# Fitting an antibody to a PhoU-like protein

## The starting complex

The starting design is an antibody Fv whose loops rest across a mostly helical face of its target, the phosphate transport system regulatory protein PhoU-like protein from Lactobacillales. Every structure and outcome described here is computed, and none has been confirmed by experiment.

Target sequence: MLRSQFEEDLEKLHNQFYAMGQEVLSQINRTVRAFVTHDRDLAKEVIEQDAEVNEYELKLEKKSFEIIALQQPVSQDLRTVLTVLKAVSDLERMGDHAVSIAEATIRMKGEERIPAVEEEIKKWDEMLKIS

Starting design: VH: QVQLQQSGAELVKPGASVKLSCKASGYTFTYDLTYWVKQRPGQGLEWIGEILSDIGFKNFNEKFKSKATLTVDKSSSTAYMQLSSLTSEDSAVYYCTRLYENEYWGQGTLVTVSA VL: DIQMTQSPASLSVSVGETVTITCRASENVGTYLAWYQQKQGKSPQLLVYAASKLADGVPSRFSGSGSGTQYSLKINSLQSEDFGSYYCQHSYRIPLTFGGGTKLEIK

The predicted pose of the binder on its target:
């Protein structure tokens, strides 16, 4: 009975994590397109949409802490929940980089190189390869 | 005046690989996004994936992730797509598109996979 | 994947008529919706981006509208050069997907 509830909660946690991951990947795609097209309107939309990613992060963190506090998982079960919590932090950081690039797009004047943006995009590439 | 010139038609056997090219002329972009589109005869369009110039950042349609390899040679302003383990399902016209402020399309490359 | 459903699949009309092509997304794609024209034997060309903005050089007789999951491309006073195939496409998330297309033929 209690074990069945834990497995149900863990499944919901994984589904929400997957949804967050899909949203972050989509945000990155939208940001790259805004950047290469110099589309300030699209960049503003990406910034406004970041609230959705932040909402996923808050919900996932809250759910993870509730599972730990109420169901007191041990050993492998605890590692599973902690892995999700750490991965959520990584996804949120990727979203923050997407917002930073969208902000740079709004301020971009012509075809100038922006080394800070290049570094942020390289960080995404490394994060996506590792995950 | 930007023009995209794709490589010529390919007739290849099942199981082989082919490397398609897409050369830009007219000027050099600092950051452009090259993406590839598949169109089978009488069928719609499928987005394959994309690569960001200079940086090499890539995204793929999962359907094509193990099929296609994307690269860019900035010195020649040429993007490449390699298709591996070809089957009859891969017979199509393949378009390159380069996105930098505006969207530019190549003329397409016909790939025919025939035993 | 987001499914893009276009209708009609084909349409036979006369020069001077007004045509509306529709596109339904299986999920909300917001303003991340484009329309392309493909003439026989040619590559696709962008007509409309951001749901309603005309690409450079596109005649004002073309217009895009819609939001959420429902979008339309309207062609007022059809010209002979407008015949061909039309595709909607979303860029909201990976993978980008196209509608099945609408073939516009002269009556």
């Amino acid at each position: 009975m209690l074990r069945s509830q834990f497995e149900e909660d863990l499944e919901k946690l994984h589904n929400q994590f997957y949804a967050m991951g899909q949203e972050v990947l989509s945000q990155i795609n939208r940001t790259v397109r805004a950047f290469v097209t110099h589309d300030r309107d699209l960049a503003k939309e990406v910034i406004e949409q970041d609230a959705e990613v932040n909402e996923y992060e808050l919900k996932l963190e809250k759910k993870s802490f509730e599972i730990i506090a109420l169901q007191q998982p041990v050993s492998q079960d605890l590692r599973t929940v902690l892995t999700v919590l750490k991965a959520v932090s990584d996804l949120e950081r990727m979203g923050d980089h997407a917002v930073s690039i969208a902000e740079a797009t709004i301020r971009m004047k012509g075809e100038e190189r922006i080394p800070a943006v290049e570094e942020e995009i390289k960080k995404w590439d490394e994060m996506l390869k590792i995950s | 005046q930007v023009q995209l010139q794709q490589s010529g038609a390919e007739l290849v056997k099942p199981g082989a690989s082919v490397k398609l090219s897409c050369k830009a002329s007219g000027y050099t972009f600092t950051y452009d996004l090259t993406y590839w589109v598949k169109q089978r005869p009488g069928q719609g369009l499928e987005w394959i994936g994309e690569i960001l110039s200079d940086i090499g950042f890539k995204n793929f349609n999962e359907k094509f992730k193990s099929k296609a390899t994307l690269t860019v040679d900035k010195s020649s302003s040429t993007a490449y797509m390699q298709l591996s383990s070809l089957t009859s399902e891969d017979s199509a016209v393949y378009y390159c598109t380069r996105l930098y402020e505006n969207e530019y399309w190549g003329q397409g490359t016909l790939v025919t996979v025939s035993a | 994947d987001i499914q893009m459903t276009q209708s009609p699949a084909s349409l036979s009309v006369s020069v001077g008529e007004t045509v509306t092509i529709t596109c339904r997304a299986s999920e909300n794609v917001g303003t991340y919706l484009a329309w392309y024209q493909q003439k026989q034997g040619k590559s696709p060309q962008l007509l409309v981006y951001a749901a309603s903005k005309l690409a450079d050089g596109v005649p004002s007789r073309f217009s895009g509208s819609g939001s959420g999951t429902q979008y339309s491309l309207k062609i007022n006073s059809l010209q002979s050069e407008d015949f061909g195939s039309y595709y909607c496409q979303h860029s909201y998330r990976i993978p980008l997907t196209f509608g099945g297309g609408t073939k516009l033929e002269i009556k």

Residues are numbered sequentially along each chain. Antibody residues are marked heavy-chain or light-chain, and unmarked ones belong to the target.

The heavy chain covers a nonpolar patch that includes V32, F35, V36 and I121, bordered by R113 and E118. The light chain lies over more polar ground, where R30 sits near E45 and Q49. Each round makes one or two replacements in the best design so far.

## The first loop of each chain

Round 1 makes the light-chain replacement G30K. The predicted outcome is essentially no change in affinity. The glycine has no steady contact with the target, whereas the lysine forms a salt bridge with E52. An exposed ion pair may barely repay the cost of shedding water and ordering a flexible side chain. Glycine stays.

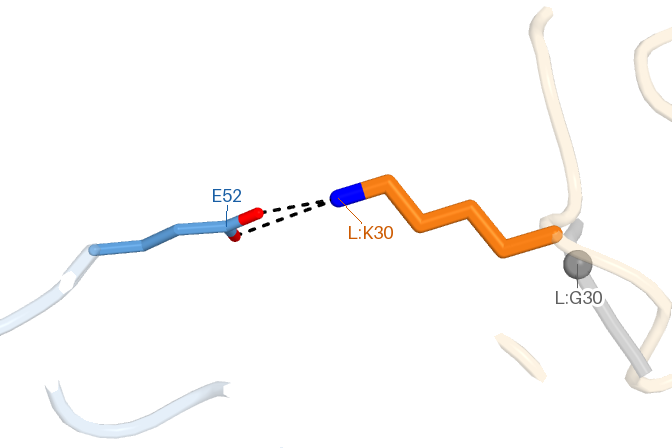
Light-chain G30K beside target E52, with the old residue in gray, the new one in orange and the target's in blue. Throughout, dashed lines are the polar contacts of just the one model drawn; some don't hold up in repeat predictions, and the text doesn't count them.

Carrying heavy-chain Y31P in round 2, the antibody is predicted to bind far worse than the best design so far. The tyrosine lies against F35, R113 and E118, and hydrogen-bonds to E118 and the backbone of I114. The variant cannot be placed reliably, so its contacts are unknown. Proline lacks both the aromatic ring and the hydroxyl, and it may also distort the loop. Tyrosine is retained.

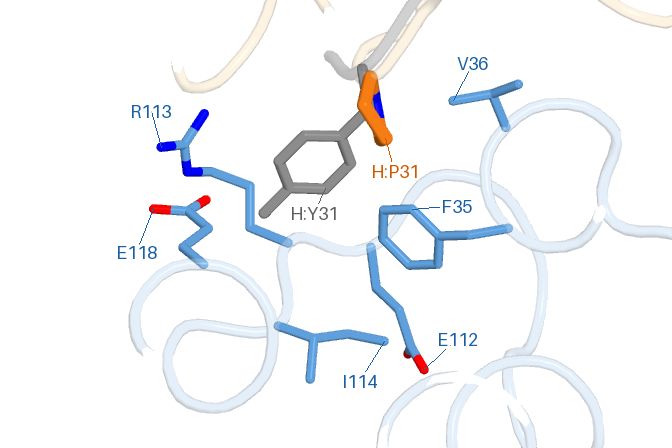
Heavy-chain Y31P, laid onto the earlier design's pose, near target F35, R113, I114 and E118.

## The nonpolar patch and its neighbors

The round 3 variant combines heavy-chain L52E with light-chain Y32T. It is modelled as the stronger binder, and both replacements are carried forward. The leucine touches I121, while the glutamate lies against V36. The tyrosine rests on R30, L42 and Q49 and hydrogen-bonds to E45 and Q49, while the smaller threonine only grazes R30, L42 and E45.

Elsewhere, heavy-chain T30 gains a hydrogen bond to the E111 backbone and heavy-chain N59 gains one to N29, while heavy-chain F57 leaves I28 and W124. This suggests that the antibody settles a little differently, although neither replacement can be credited alone.

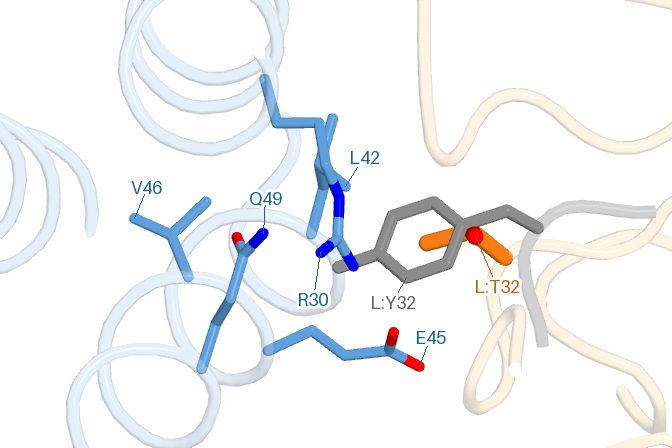
Light-chain Y32T among target R30, L42, E45 and Q49.

For heavy-chain Y31Q with heavy-chain I55Y, in round 4, the computed verdict on binding is strongly unfavorable. Beforehand, the tyrosine holds its original contacts plus V36, and the isoleucine fits against F35, E118 and I121. Afterward, no dependable arrangement emerges. Either the lost ring or the added bulk could be responsible, and both replacements are dropped.

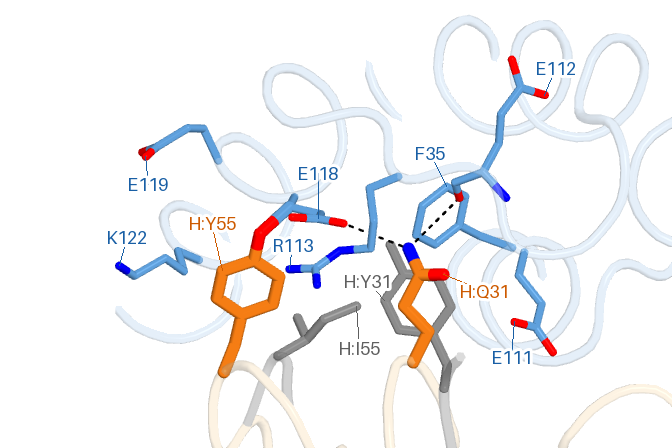
Heavy-chain Y31Q and I55Y near target F35, R113, E118 and K122.

As a result of heavy-chain Y31M in round 5, much predicted affinity is lost. The variant's position on the target is again uncertain. Methionine is sizable and nonpolar, but it cannot reproduce tyrosine's flat ring or its hydrogen bonding near I114 and E118. Taken with proline and glutamine, it suggests that this site needs shape and polar contacts together. Tyrosine remains.

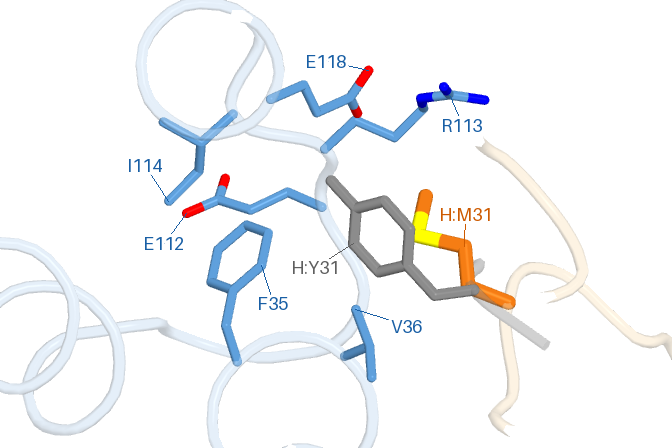
Heavy-chain Y31M, superimposed on the earlier design's pose, with target F35, V36, I114 and E118.

## The surface around target R30

Round 6 introduces light-chain T32I. The predicted outcome is a large loss of affinity, so threonine stays. Threonine makes only glancing contact with R30, L42 and E45, and the isoleucine variant yields no trustworthy structure for comparison. A larger, wholly nonpolar side chain is plausibly ill suited to a place beside two charged residues.

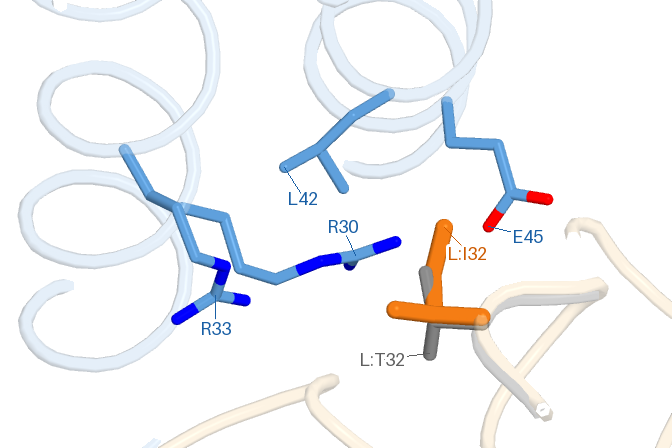
Light-chain T32I, laid onto the earlier design's pose, near target R30, R33, L42 and E45.

Carrying light-chain T32D in round 7, the antibody is expected to bind better than the best design so far, and the replacement is kept. Aspartate turns a faint contact with R30 into a salt bridge, which apparently outweighs the nearby like charge of E45. More distant changes may contribute: heavy-chain D54 pairs with R113 while approaching E118, and the heavy-chain K58 backbone gains a hydrogen bond to D125.

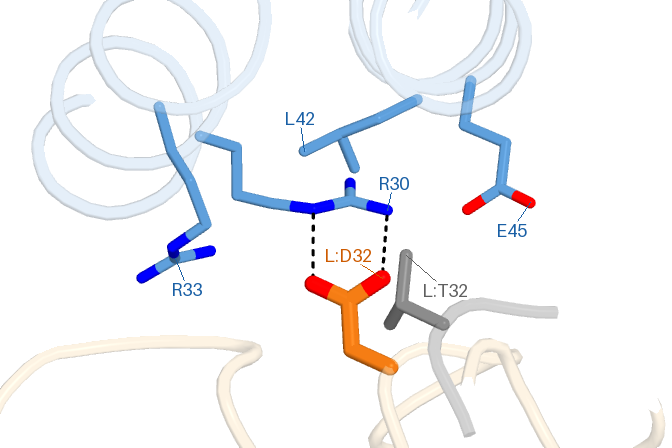
Light-chain T32D with target R30, R33, L42 and E45.

## The third loop of each chain

The round 8 variant carries light-chain S91E and L96Y. In the prediction, it binds neither appreciably more strongly nor more weakly. The glutamate keeps serine's backbone hydrogen bond to R33 and adds a salt bridge to it. The tyrosine brushes N29 and R33, where leucine has no lasting contact. Losses elsewhere, including the hydrogen bond from heavy-chain Y100 to H38, may cancel these gains. The pair is set aside.

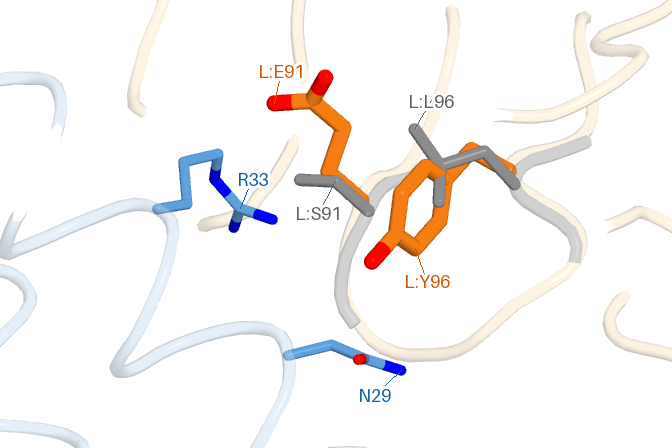
Light-chain S91E and L96Y beside target N29 and R33.

For heavy-chain Y100Q with light-chain Y92D, in round 9, the computed verdict on binding is neutral. The heavy-chain tyrosine lies against T37, H38 and E111, whereas glutamine scarcely reaches V36 and T37. The light-chain tyrosine contacts E23, S26, R30 and Q49, whereas aspartate hydrogen-bonds to S26 and makes a backbone hydrogen bond with N29. The rings may contribute little, or the new contacts may compensate for them. Neither replacement is kept.

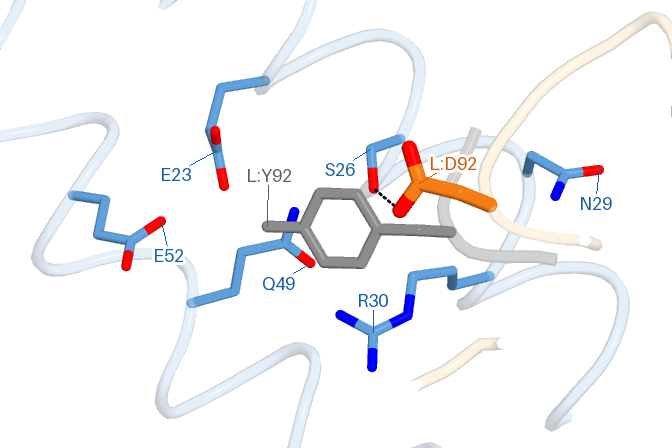
Light-chain Y92D near target E23, S26, N29, R30 and Q49.

## The second heavy-chain loop

As a result of heavy-chain D54W and F57K in round 10, predicted affinity falls sharply. The aspartate pairs with R113, and the phenylalanine covers V32, I121 and D125. The variant has no reliable placement. Putting a charged lysine on nonpolar surface could be costly, as could accommodating tryptophan, but the two effects cannot be separated. Both replacements are discarded.

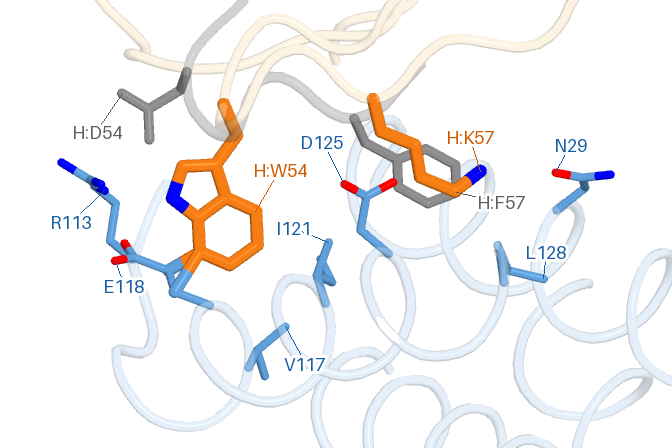
Heavy-chain D54W and F57K with target R113, E118, I121 and D125.

Round 11 makes the heavy-chain replacement D54I. The predicted outcome is a gain of affinity, and the variant becomes the best design so far. Aspartate forms a salt bridge with R113 but also sits close to the negative E118. Isoleucine only skims both, so relief of repulsion or a lower cost of shedding water seems a likelier explanation than new packing at this site. Light-chain R93 also gains contact with Q22.

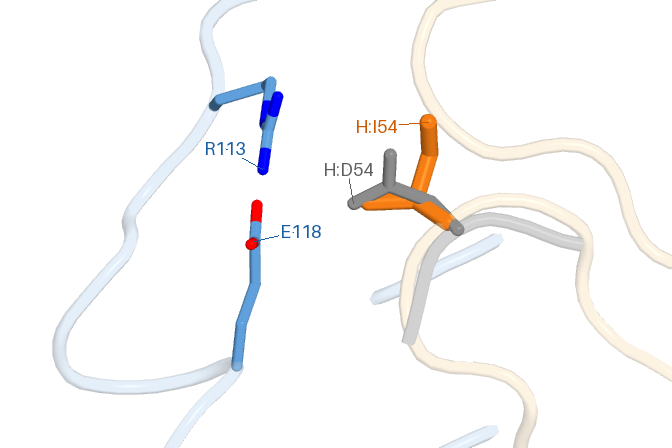
Heavy-chain D54I beside target R113 and E118.

## The first light-chain loop

Carrying light-chain N28P and D32Y in round 12, the antibody is predicted to bind far worse than the best design so far. Neither asparagine nor proline makes steady contact with the target. The restored tyrosine rests on R30, L42 and E45 and hydrogen-bonds to E45, but gives up aspartate's salt bridge to R30. That loss would agree with round 7, although proline could also be straining the loop. The pair is rejected.

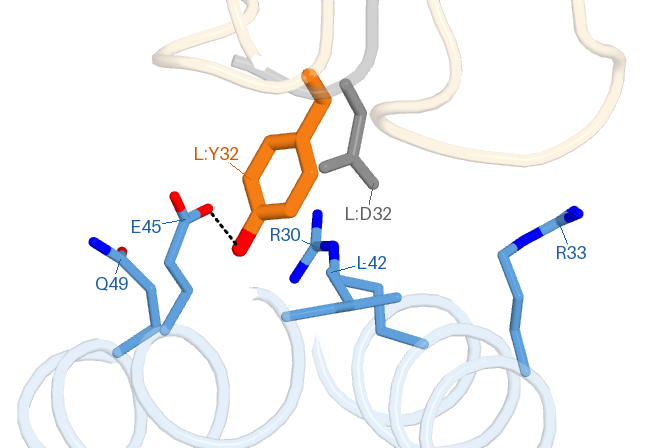
Light-chain D32Y among target R30, L42, E45 and Q49.

The round 13 variant revisits light-chain G30K in the updated antibody. It is modelled as an about equally strong binder. Lysine again reaches E52 from a position where glycine holds nothing, while light-chain T31 loses its hydrogen bond to E45. This salt bridge thus brings no evident benefit in either background, and glycine stays.

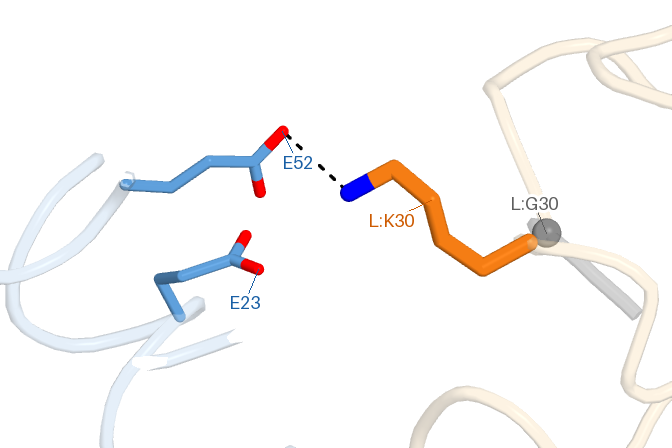
Light-chain G30K near target E23 and E52.

For light-chain T31S, in round 14, the computed verdict on binding is neutral. Both side chains hydrogen-bond to E45, which suggests that threonine's extra methyl group does little here. The design keeps threonine.

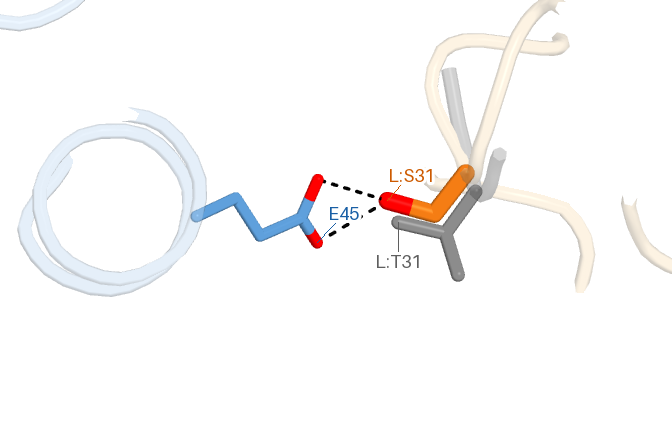
Light-chain T31S beside target E45.

## Heavy-chain contacts from target E111 to K122

As a result of heavy-chain I55Y alone, in round 15, a great deal of predicted affinity is lost. Isoleucine fits against E118, I121 and K122, and tyrosine keeps the contacts with E118 and I121. So modest a difference does not fully explain the drop, although the long ring may fit less well than a compact, branched side chain. The result shows that the loss in round 4 cannot simply be assigned to heavy-chain Y31Q. Isoleucine is retained.

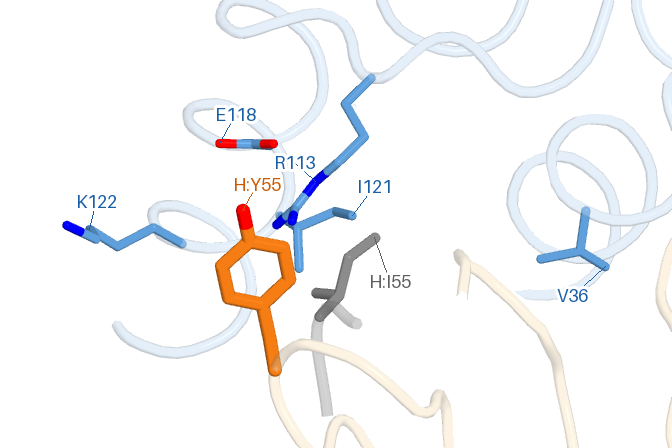
Heavy-chain I55Y with target E118, I121 and K122.

Round 16 introduces heavy-chain Y100N. Predicted affinity is about unchanged, and the replacement is not adopted. Tyrosine lies on T37, H38 and E111, while asparagine merely grazes V36 and T37. Together with round 9, this suggests that the ring contributes less than its contacts imply.

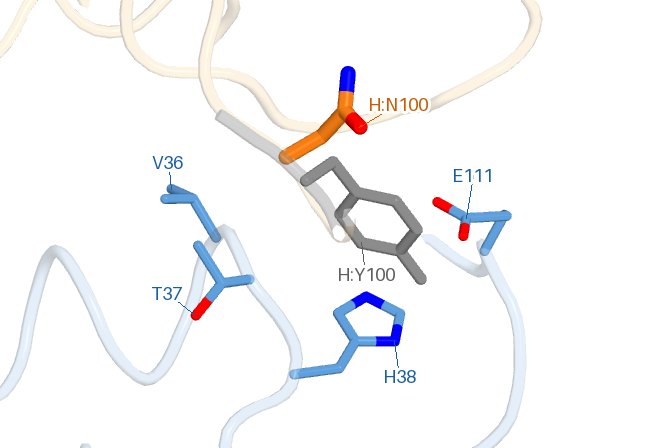
Heavy-chain Y100N near target V36, T37, H38 and E111.

## The interface as a whole

The best design overall comes from round 11. It differs from the start by heavy-chain L52E, heavy-chain D54I and light-chain Y32D, the last reached by way of threonine. It is predicted to bind far better than the starting antibody, and its interface is modelled with confidence.

Final design: VH: QVQLQQSGAELVKPGASVKLSCKASGYTFTYDLTYWVKQRPGQGLEWIGEIESIIGFKNFNEKFKSKATLTVDKSSSTAYMQLSSLTSEDSAVYYCTRLYENEYWGQGTLVTVSA VL: DIQMTQSPASLSVSVGETVTITCRASENVGTDLAWYQQKQGKSPQLLVYAASKLADGVPSRFSGSGSGTQYSLKINSLQSEDFGSYYCQHSYRIPLTFGGGTKLEIK

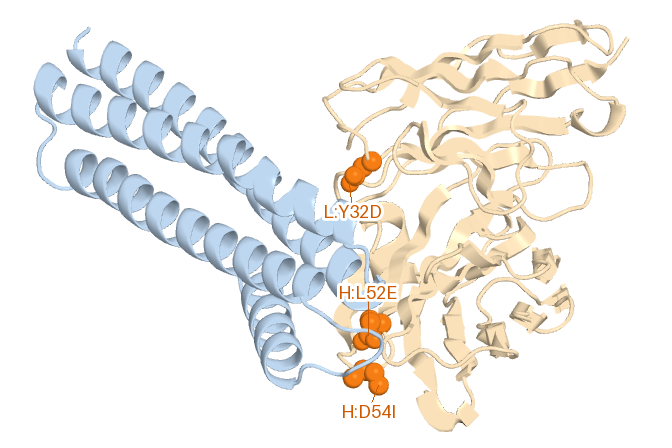
The final complex, with the target in pale blue, the antibody in pale orange and the side chains that differ from the start as orange spheres.

On the nonpolar side, the predictions favor tyrosine at heavy-chain 31, where it both covers F35 and V36 and hydrogen-bonds to I114 and E118. They also favor compact isoleucine at heavy-chain 55, and isoleucine over aspartate at heavy-chain 54, beside E118. Phenylalanine at heavy-chain 57 and glutamate at heavy-chain 52 belong to the preferred design, though each is tested only in a paired change. On the polar side, the clearest preference is for a short acidic side chain at light-chain 32, facing R30. Either serine or threonine serves at light-chain 31, and heavy-chain 100 tolerates smaller polar residues.

The predictions argue against removing the ring at heavy-chain 31, adding one at heavy-chain 55, or placing a nonpolar or probably a bulky residue at light-chain 32. Extra salt bridges to E52 or R33 show no clear benefit in the variants tried, so a charge is best judged by all its neighbors as well as by its partner.